Mutating a nanobody against YopX

The target was the YopX protein: MMNIQSNDYIKAAELLKDLEVFIKELNVITKVLDFNIHTDEVNTTYGKYGRGEIIYLLNSHLKDKYGKYIVVGDILSYKGNKYILQFGVNIGFFIENIETFEFDHIPVGFNIEFLSDFVVTGNIYKDRVKKEKNNG

The starting nanobody, numbered sequentially like the target, was: DVQLVESGGGLVQAGGSLGLSCAASGTLSRFFGMGWYRQAPGKQREMVATSFSGGSTLYADSAKGRFTISRDNAKNTVYLQMNSLKPEDTAVYYCNYVARISPNYFADYWGQGTQVTVSS

Predicted complex (target, then binder):
Amino acid sequence: MMNIQSNDYIKAAELLKDLEVFIKELNVITKVLDFNIHTDEVNTTYGKYGRGEIIYLLNSHLKDKYGKYIVVGDILSYKGNKYILQFGVNIGFFIENIETFEFDHIPVGFNIEFLSDFVVTGNIYKDRVKKEKNNG
Amino acid sequence: DVQLVESGGGLVQAGGSLGLSCAASGTLSRFFGMGWYRQAPGKQREMVATSFSGGSTLYADSAKGRFTISRDNAKNTVYLQMNSLKPEDTAVYYCNYVARISPNYFADYWGQGTQVTVSS
Repeated sequence: MMNIQSNDYIKAAELLKDLEVFIKELNVITKVLDFNIHTDEVNTTYGKYGRGEIIYLLNSHLKDKYGKYIVVGDILSYKGNKYILQFGVNIGFFIENIETFEFDHIPVGFNIEFLSDFVVTGNIYKDRVKKEKNNG
Repeated sequence: DVQLVESGGGLVQAGGSLGLSCAASGTLSRFFGMGWYRQAPGKQREMVATSFSGGSTLYADSAKGRFTISRDNAKNTVYLQMNSLKPEDTAVYYCNYVARISPNYFADYWGQGTQVTVSS
């Protein structure tokens, strides 16, 4: 069994690498081109946006079946089941089953190909699919 | 609010065993993870073992083969059985509880910690 400790080895630079944003007013997801720490704004190909206008989407740097990088909020389809990629400060990236609300770790290192059989089919912010059933 | 109560720490000789437990109470989520982290003096807190709500478990390399995490969902309690203890396992062990607290956010809660000391 190969596991990666989720605690102090997740460095801020790696978490912010290839960061994406959901732009609320445009209902689009796009890459962050750069970030201005003085103004708290991000530059994108759609323009500049501030904190209240966007949602940051952390990039797992794992790829789905078609080579698409998987970011937080992505809806993943696998053998008739749907999952959402999530992130916790201490437990790291994990998947949450959209119907049962149970969540599990992502096995990194041993079975990196596990997610290569998943297909990103949407994102909870862009497709306006809410996790309505997780209220319980 | 979530309260966590750890128990089972203490002093043990190298090669010995200890069992830790942690009970969660308060306003608990239906779906939560629980686990154990530890921190030795002068070191960063590190994951030891985590039991996810979906049934998977994750162990640090240093714990594999010696430590076993288990949980009792009816009691909202997580256990850590520690066998073949080494002086390097000496640390404060913290219970962790993780659950969704809002539509877009998962939060961690921590116990006060219990000291485990392994003498050589």

All structures and binding outcomes here came from computational prediction, and none was measured experimentally.

The first variant, p.Arg30Ile/p.Ser53Phe/p.Tyr59Phe, was expected to hurt binding badly, so the starting design remained the baseline. Binder Arg30 and Tyr59 had made no consistent contact, but Ser53 in CDR2 had hydrogen-bonded to the backbone of target Phe103 through both its main chain and its side chain. The variant could not be placed reliably. Swapping that small hydroxyl for a bulky ring was a plausible cause.

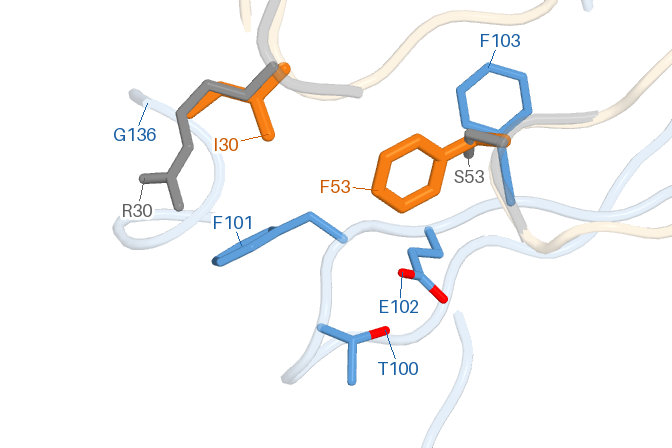
Binder p.Ser53Phe/p.Arg30Ile on the baseline pose near target Phe101, Glu102 and Phe103, with old side chains gray, new ones orange and target residues blue. Here and below, any dashes link polar atoms that lie close in one sampled model; some don't hold up in repeat predictions, and the text doesn't count them.

With p.Phe52Met/p.Gly55Ala/p.Arg100Lys, the changes were expected to help, and all three entered the baseline. In CDR2, Met52 kept the old ring's contacts with target Ile91, Phe103, Asp104 and His105 and added Phe94, perhaps because a flexible chain fitted this largely hydrophobic patch better. Ala55 retained the backbone hydrogen bond to target Asp104. In CDR3, Lys100 preserved the salt bridge to target Glu96 without arginine's close approach to the like-charged target Lys131. The pose shifted, and binder Thr50 and Ser56 gained hydrogen bonds to target His105. No single mutation could be credited.

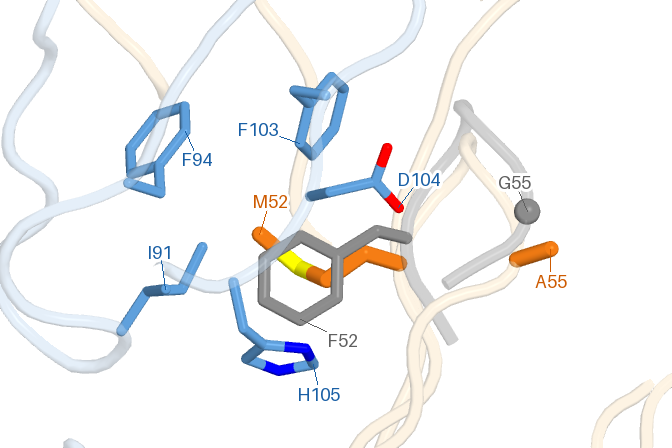
Binder p.Phe52Met/p.Gly55Ala beside target Ile91, Phe94, Phe103, Asp104 and His105.

Next, p.Phe32Val/p.Ser53Asp/p.Asp108Trp was expected to hurt severely and was dropped. Binder Phe32 in CDR1 had only grazed target Phe103, whereas Ser53 had by now also bonded to target Glu102, and Asp108 in CDR3 to target Asn90. No dependable pose emerged. Aspartate may have been repelled by Glu102, while tryptophan removed a carboxylate well suited to the Asn90 amide.

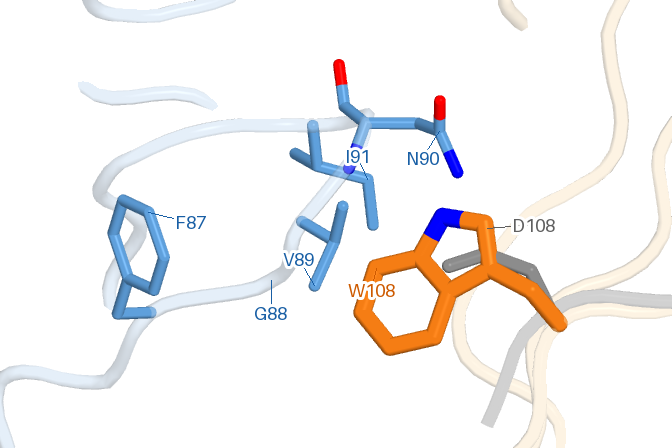
Binder p.Asp108Trp on the baseline pose near target Val89, Asn90 and Ile91.

The combination p.Thr50Phe/p.Leu58Gly/p.Phe106Arg was expected to hurt a great deal and was discarded. Binder Thr50 and Leu58 had both engaged target His105, and Phe106 in CDR3 had rested against target Gln86, Phe94 and Phe103. The nanobody docked differently: Phe50 met target Pro107, Gly58 brushed target Phe114, and Arg106 hydrogen-bonded to target His105 and the Ile91 backbone. Those new bonds apparently did not compensate for the lost arrangement, including its aromatic cluster.

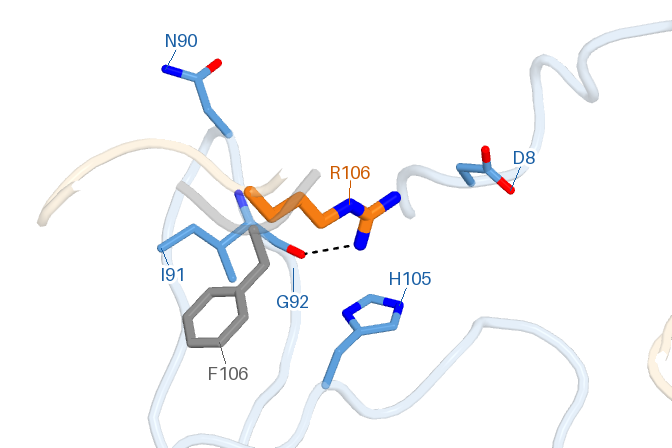
Binder p.Phe106Arg near target Asn90, Ile91 and His105, with the old binder overlaid on the new pose.

Changing CDR1 with p.Phe31Ile/p.Phe32Met/p.Gly33Asn was expected to hurt heavily, leaving the baseline unchanged. Binder Phe31 had lain against target Phe101 and Glu102, while Phe32 and Gly33 only skimmed target Phe103. The new complex was too uncertain to interpret. Giving Gly33 a side chain might have crowded the loop, but these modest contacts did not explain so large a drop.

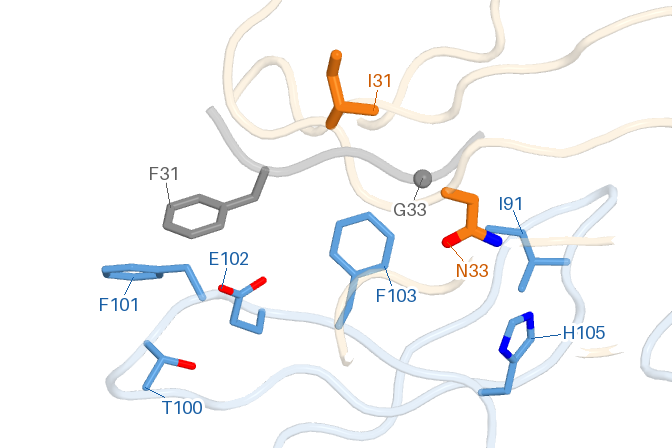
Binder p.Gly33Asn/p.Phe31Ile on the baseline pose near target Phe101, Glu102 and Phe103.

For p.Phe32Trp/p.Ser53Leu/p.Asn104Ile, the mutations were expected to hurt greatly and were not kept. No convincing binding mode appeared. Leucine could not reproduce the side-chain hydrogen bonding of binder Ser53, nor isoleucine the bond from Asn104 in CDR3 to target Tyr125. Tryptophan also added bulk where the binder had been just within reach of target Phe103.

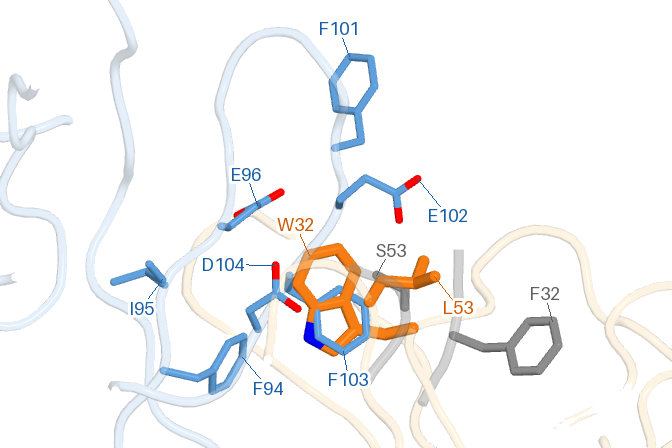
Binder p.Ser53Leu/p.Phe32Trp on the baseline pose near target Phe94, Glu102 and Phe103.

Variant p.Phe31Tyr/p.Ser56Val/p.Val98Tyr was expected to hurt sharply and was set aside. Binder Ser56 in CDR2 had hydrogen-bonded to target Asp104 and His105, and Val98 in CDR3 had touched target Ile91. In a different pose, Val56 lay on target Tyr78, Tyr98 took over the Phe103 to His105 stretch with a bond to Asp104, and Tyr31 only brushed target Phe103. Losing the serine hydroxyl may have helped dislodge CDR2.

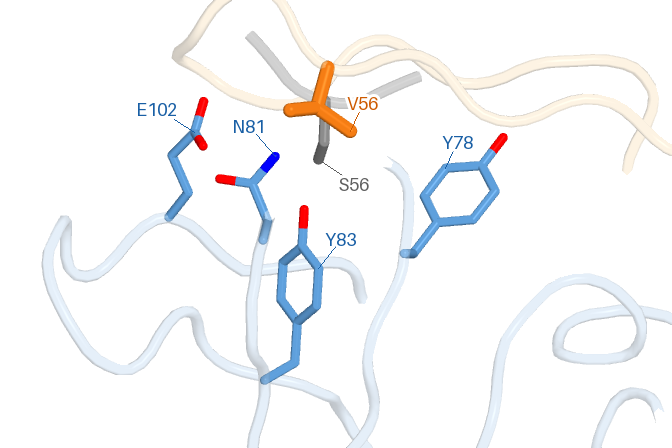
Binder p.Ser56Val near target Tyr78, Asn81 and Tyr83, with the old binder overlaid on the new pose.

Introducing p.Phe31Asp/p.Thr50Lys/p.Val98Leu was expected to hurt by a wide margin, so the baseline stood. The variant had no trustworthy placement. Aspartate put a negative charge where binder Phe31 had contacted target Glu102, lysine replaced the short Thr50 that bonded to target His105, and leucine lengthened the side chain facing target Ile91. Repulsion or crowding could have been responsible.

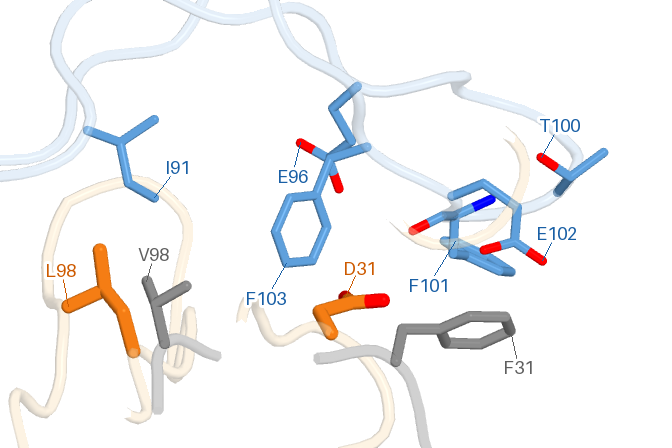
Binder p.Val98Leu/p.Phe31Asp on the baseline pose near target Ile91, Phe101 and Glu102.

In CDR2, p.Ser53Leu/p.Gly54Lys/p.Leu58Phe was expected to hurt markedly and was rejected. The docking became unreliable. Binder Ser53 and Gly54 had both paired with the main chain of target Phe103 and bonded to target Glu102, while Leu58 had leaned on target His105. Backbone pairing needs a close approach, which long side chains at 53 and 54 might have obstructed.

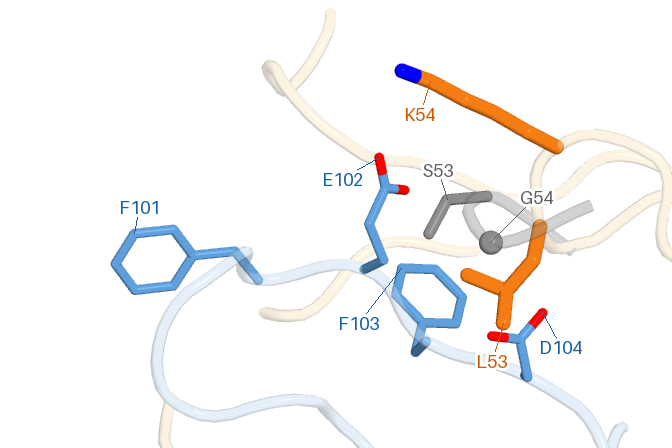
Binder p.Ser53Leu/p.Gly54Lys on the baseline pose near target Glu102, Phe103 and Asp104.

The variant p.Thr50Ser/p.Thr57Ser/p.Phe106Tyr was expected to hurt badly too, and went no further. Binder Thr50 had bonded to target His105, and Thr57 had just reached it. Both serines kept a hydroxyl, yet no clear pose formed. The added hydroxyl of Tyr106 may have fitted poorly beside target Phe94 and Phe103, although the contacts offered no firm explanation.

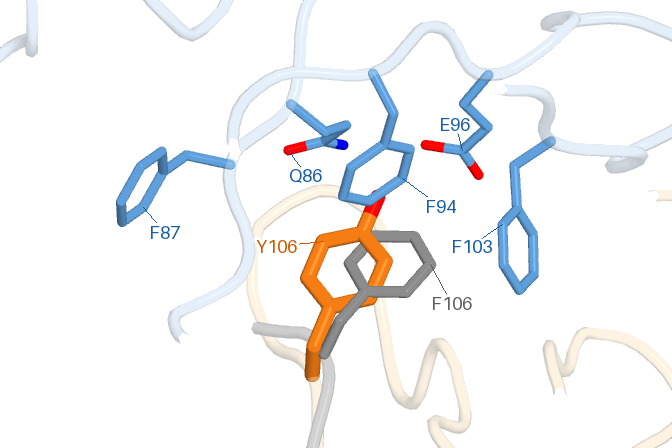
Binder p.Phe106Tyr on the baseline pose near target Gln86, Phe94 and Phe103.

Then p.Ser53Ala/p.Ser56Asn/p.Val98Ile was expected to hurt severely, and the baseline was retained. The complex could not be modelled with confidence. Alanine removed the hydroxyl of binder Ser53 without adding bulk, hinting that smallness alone was insufficient there. However, asparagine also changed the reach of binder position 56 toward target Asp104 and His105, and isoleucine enlarged the side chain facing target Ile91.

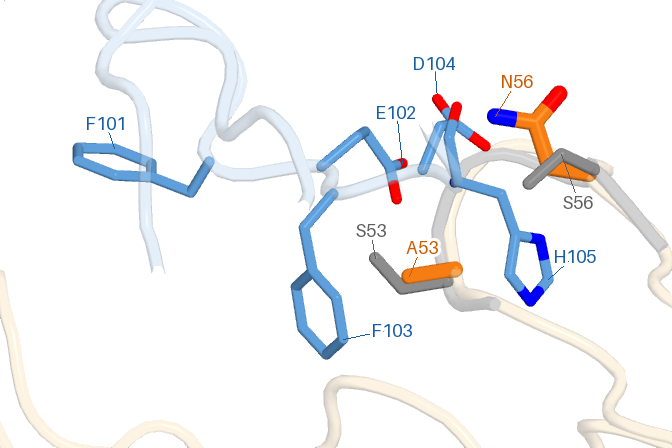
Binder p.Ser56Asn/p.Ser53Ala on the baseline pose near target Phe103, Asp104 and His105.

Together, p.Phe32Ile/p.Asn104Phe/p.Asp108Gln were expected to hurt considerably, and none was adopted. The variant's placement was uncertain. Beyond altering the light touch of binder Phe32 on target Phe103, it changed two polar CDR3 contacts. Phenylalanine could not replace the Asn104 hydrogen bond to target Tyr125, and the longer, neutral glutamine may have matched target Asn90 less well than aspartate.

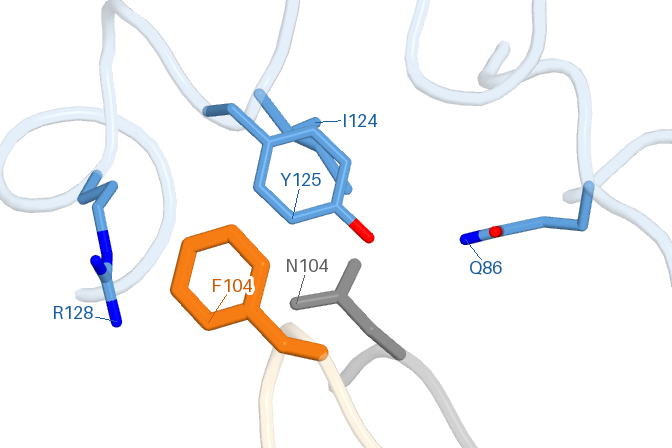
Binder p.Asn104Phe beside target Gln86, Ile124, Tyr125 and Arg128.

Variant p.Phe31Leu/p.Ser53Arg/p.Phe106Met was expected to hurt heavily and was abandoned. It gave no credible pose. The binder lost the rings that had met target Phe101 and the Phe94/Phe103 pair, which aliphatic chains may have covered less well. Arginine at 53 could in principle have paired with target Glu102, but perhaps could not fit where serine had met the target backbone.

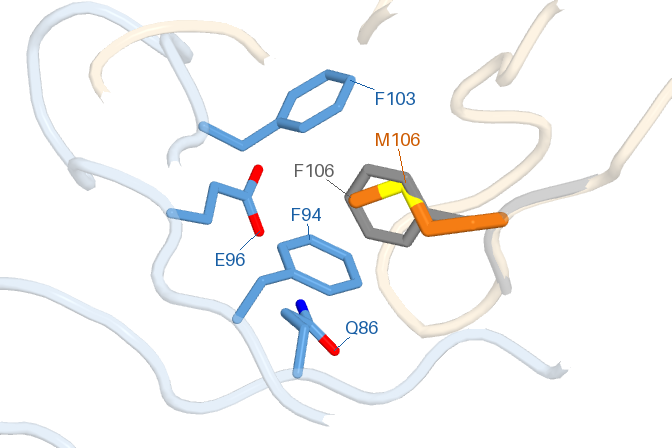
Binder p.Phe106Met on the baseline pose near target Gln86, Phe94 and Phe103.

With p.Phe32His/p.Ser56Thr/p.Phe106Ser, the changes were expected to hurt greatly, so they were left out. No reliable complex resulted. Serine at binder position 106 probably left target Phe94 and Phe103 poorly covered, and histidine made position 32 more polar beside that patch. Threonine kept the hydroxyl of binder Ser56, but its methyl may have disturbed the bonds to target Asp104 and His105.

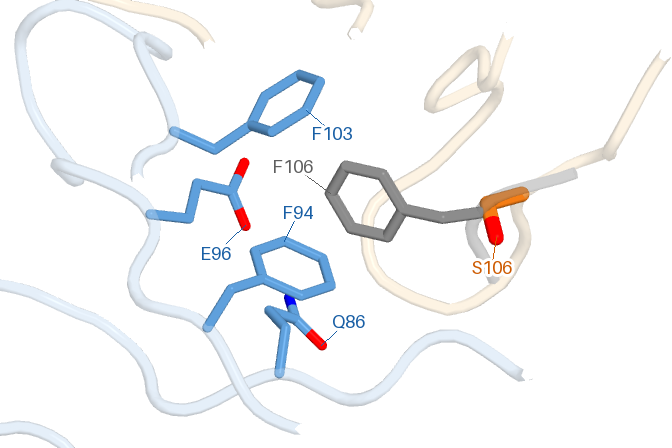
Binder p.Phe106Ser on the baseline pose near target Gln86, Phe94 and Phe103.

The set p.Phe31Trp/p.Gly54Asn/p.Ser56Tyr was expected to hurt sharply and did not replace the baseline. The pose was again unresolved. All three side chains grew where the binder had followed target Phe101 to His105. At binder positions 54 and 56, the extra volume plausibly kept CDR2 too far from that stretch to form its hydrogen bonds.

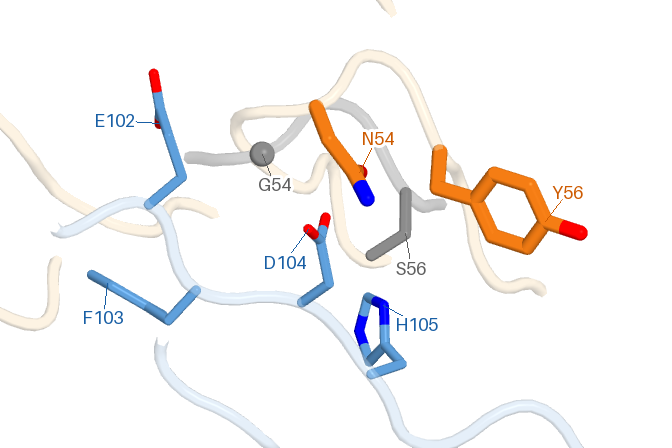
Binder p.Ser56Tyr/p.Gly54Asn on the baseline pose near target Glu102, Phe103, Asp104 and His105.

The set p.Phe32Val/p.Leu58Phe/p.Pro103Asp was expected to help and became the baseline. Binder Val32 nestled against target Phe94 and Phe103, where phenylalanine had only grazed the latter, and Phe58 kept the contact with target His105. In CDR3, Pro103 had scarcely reached target Gln86, whereas Asp103 bonded to it through the backbone and formed a salt bridge with target Arg128. Binder Met47 gained contact with target Ile91, and Lys100 with target Phe103. Meanwhile, binder Phe31 lost its contacts and Ser53 its bond to target Glu102. The gain could not be assigned to one mutation, but the earlier setbacks involving Val32 and Phe58 now seemed more likely due to their companions, which both times included a Ser53 replacement.

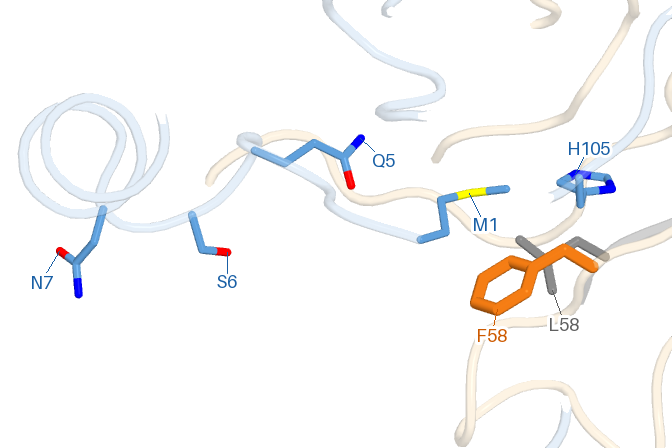
Binder p.Leu58Phe beside target Gln5, Ser6, Asn7 and His105.

The best design overall carried p.Phe32Val/p.Phe52Met/p.Gly55Ala/p.Leu58Phe/p.Arg100Lys/p.Pro103Asp. It was predicted to bind far better than the start, with moderate confidence in the interface.

Its sequence was: DVQLVESGGGLVQAGGSLGLSCAASGTLSRFVGMGWYRQAPGKQREMVATSMSGASTFYADSAKGRFTISRDNAKNTVYLQMNSLKPEDTAVYYCNYVAKISDNYFADYWGQGTQVTVSS

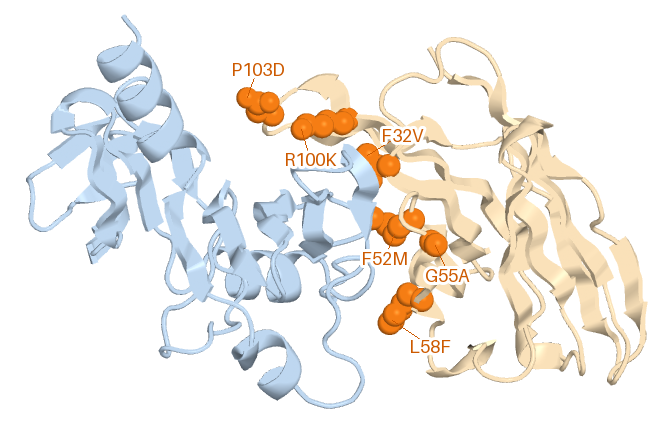
The final complex, with the target pale blue, the binder pale orange and side chains differing from the start as orange spheres.

For this target, the predictions favored a compact CDR2, with binder Ser53 and Gly54 pairing with the backbone of target Phe103, Ser56 bonding to target Asp104 and His105, and Thr50 and Phe58 also engaging His105. They favored hydrophobic side chains (binder Val32, Met47, Met52, Val98 and Phe106) over target Ile91, Phe94 and Phe103. Around these, binder Lys100 and Asp103 complemented target Glu96 and Arg128, Asn104 bonded to target Tyr125, and Tyr37, Asp108 and Trp110 met target Asn90.

The predictions argued against adding bulk at binder positions 53, 54 and 56, or removing the polar partners of target Asn90 and Tyr125. Every variant that replaced binder Thr50, Ser53, Ser56, Val98 or Phe106 fared much worse, even with similar residues. Because mutations always came in threes, these preferences remained inferences.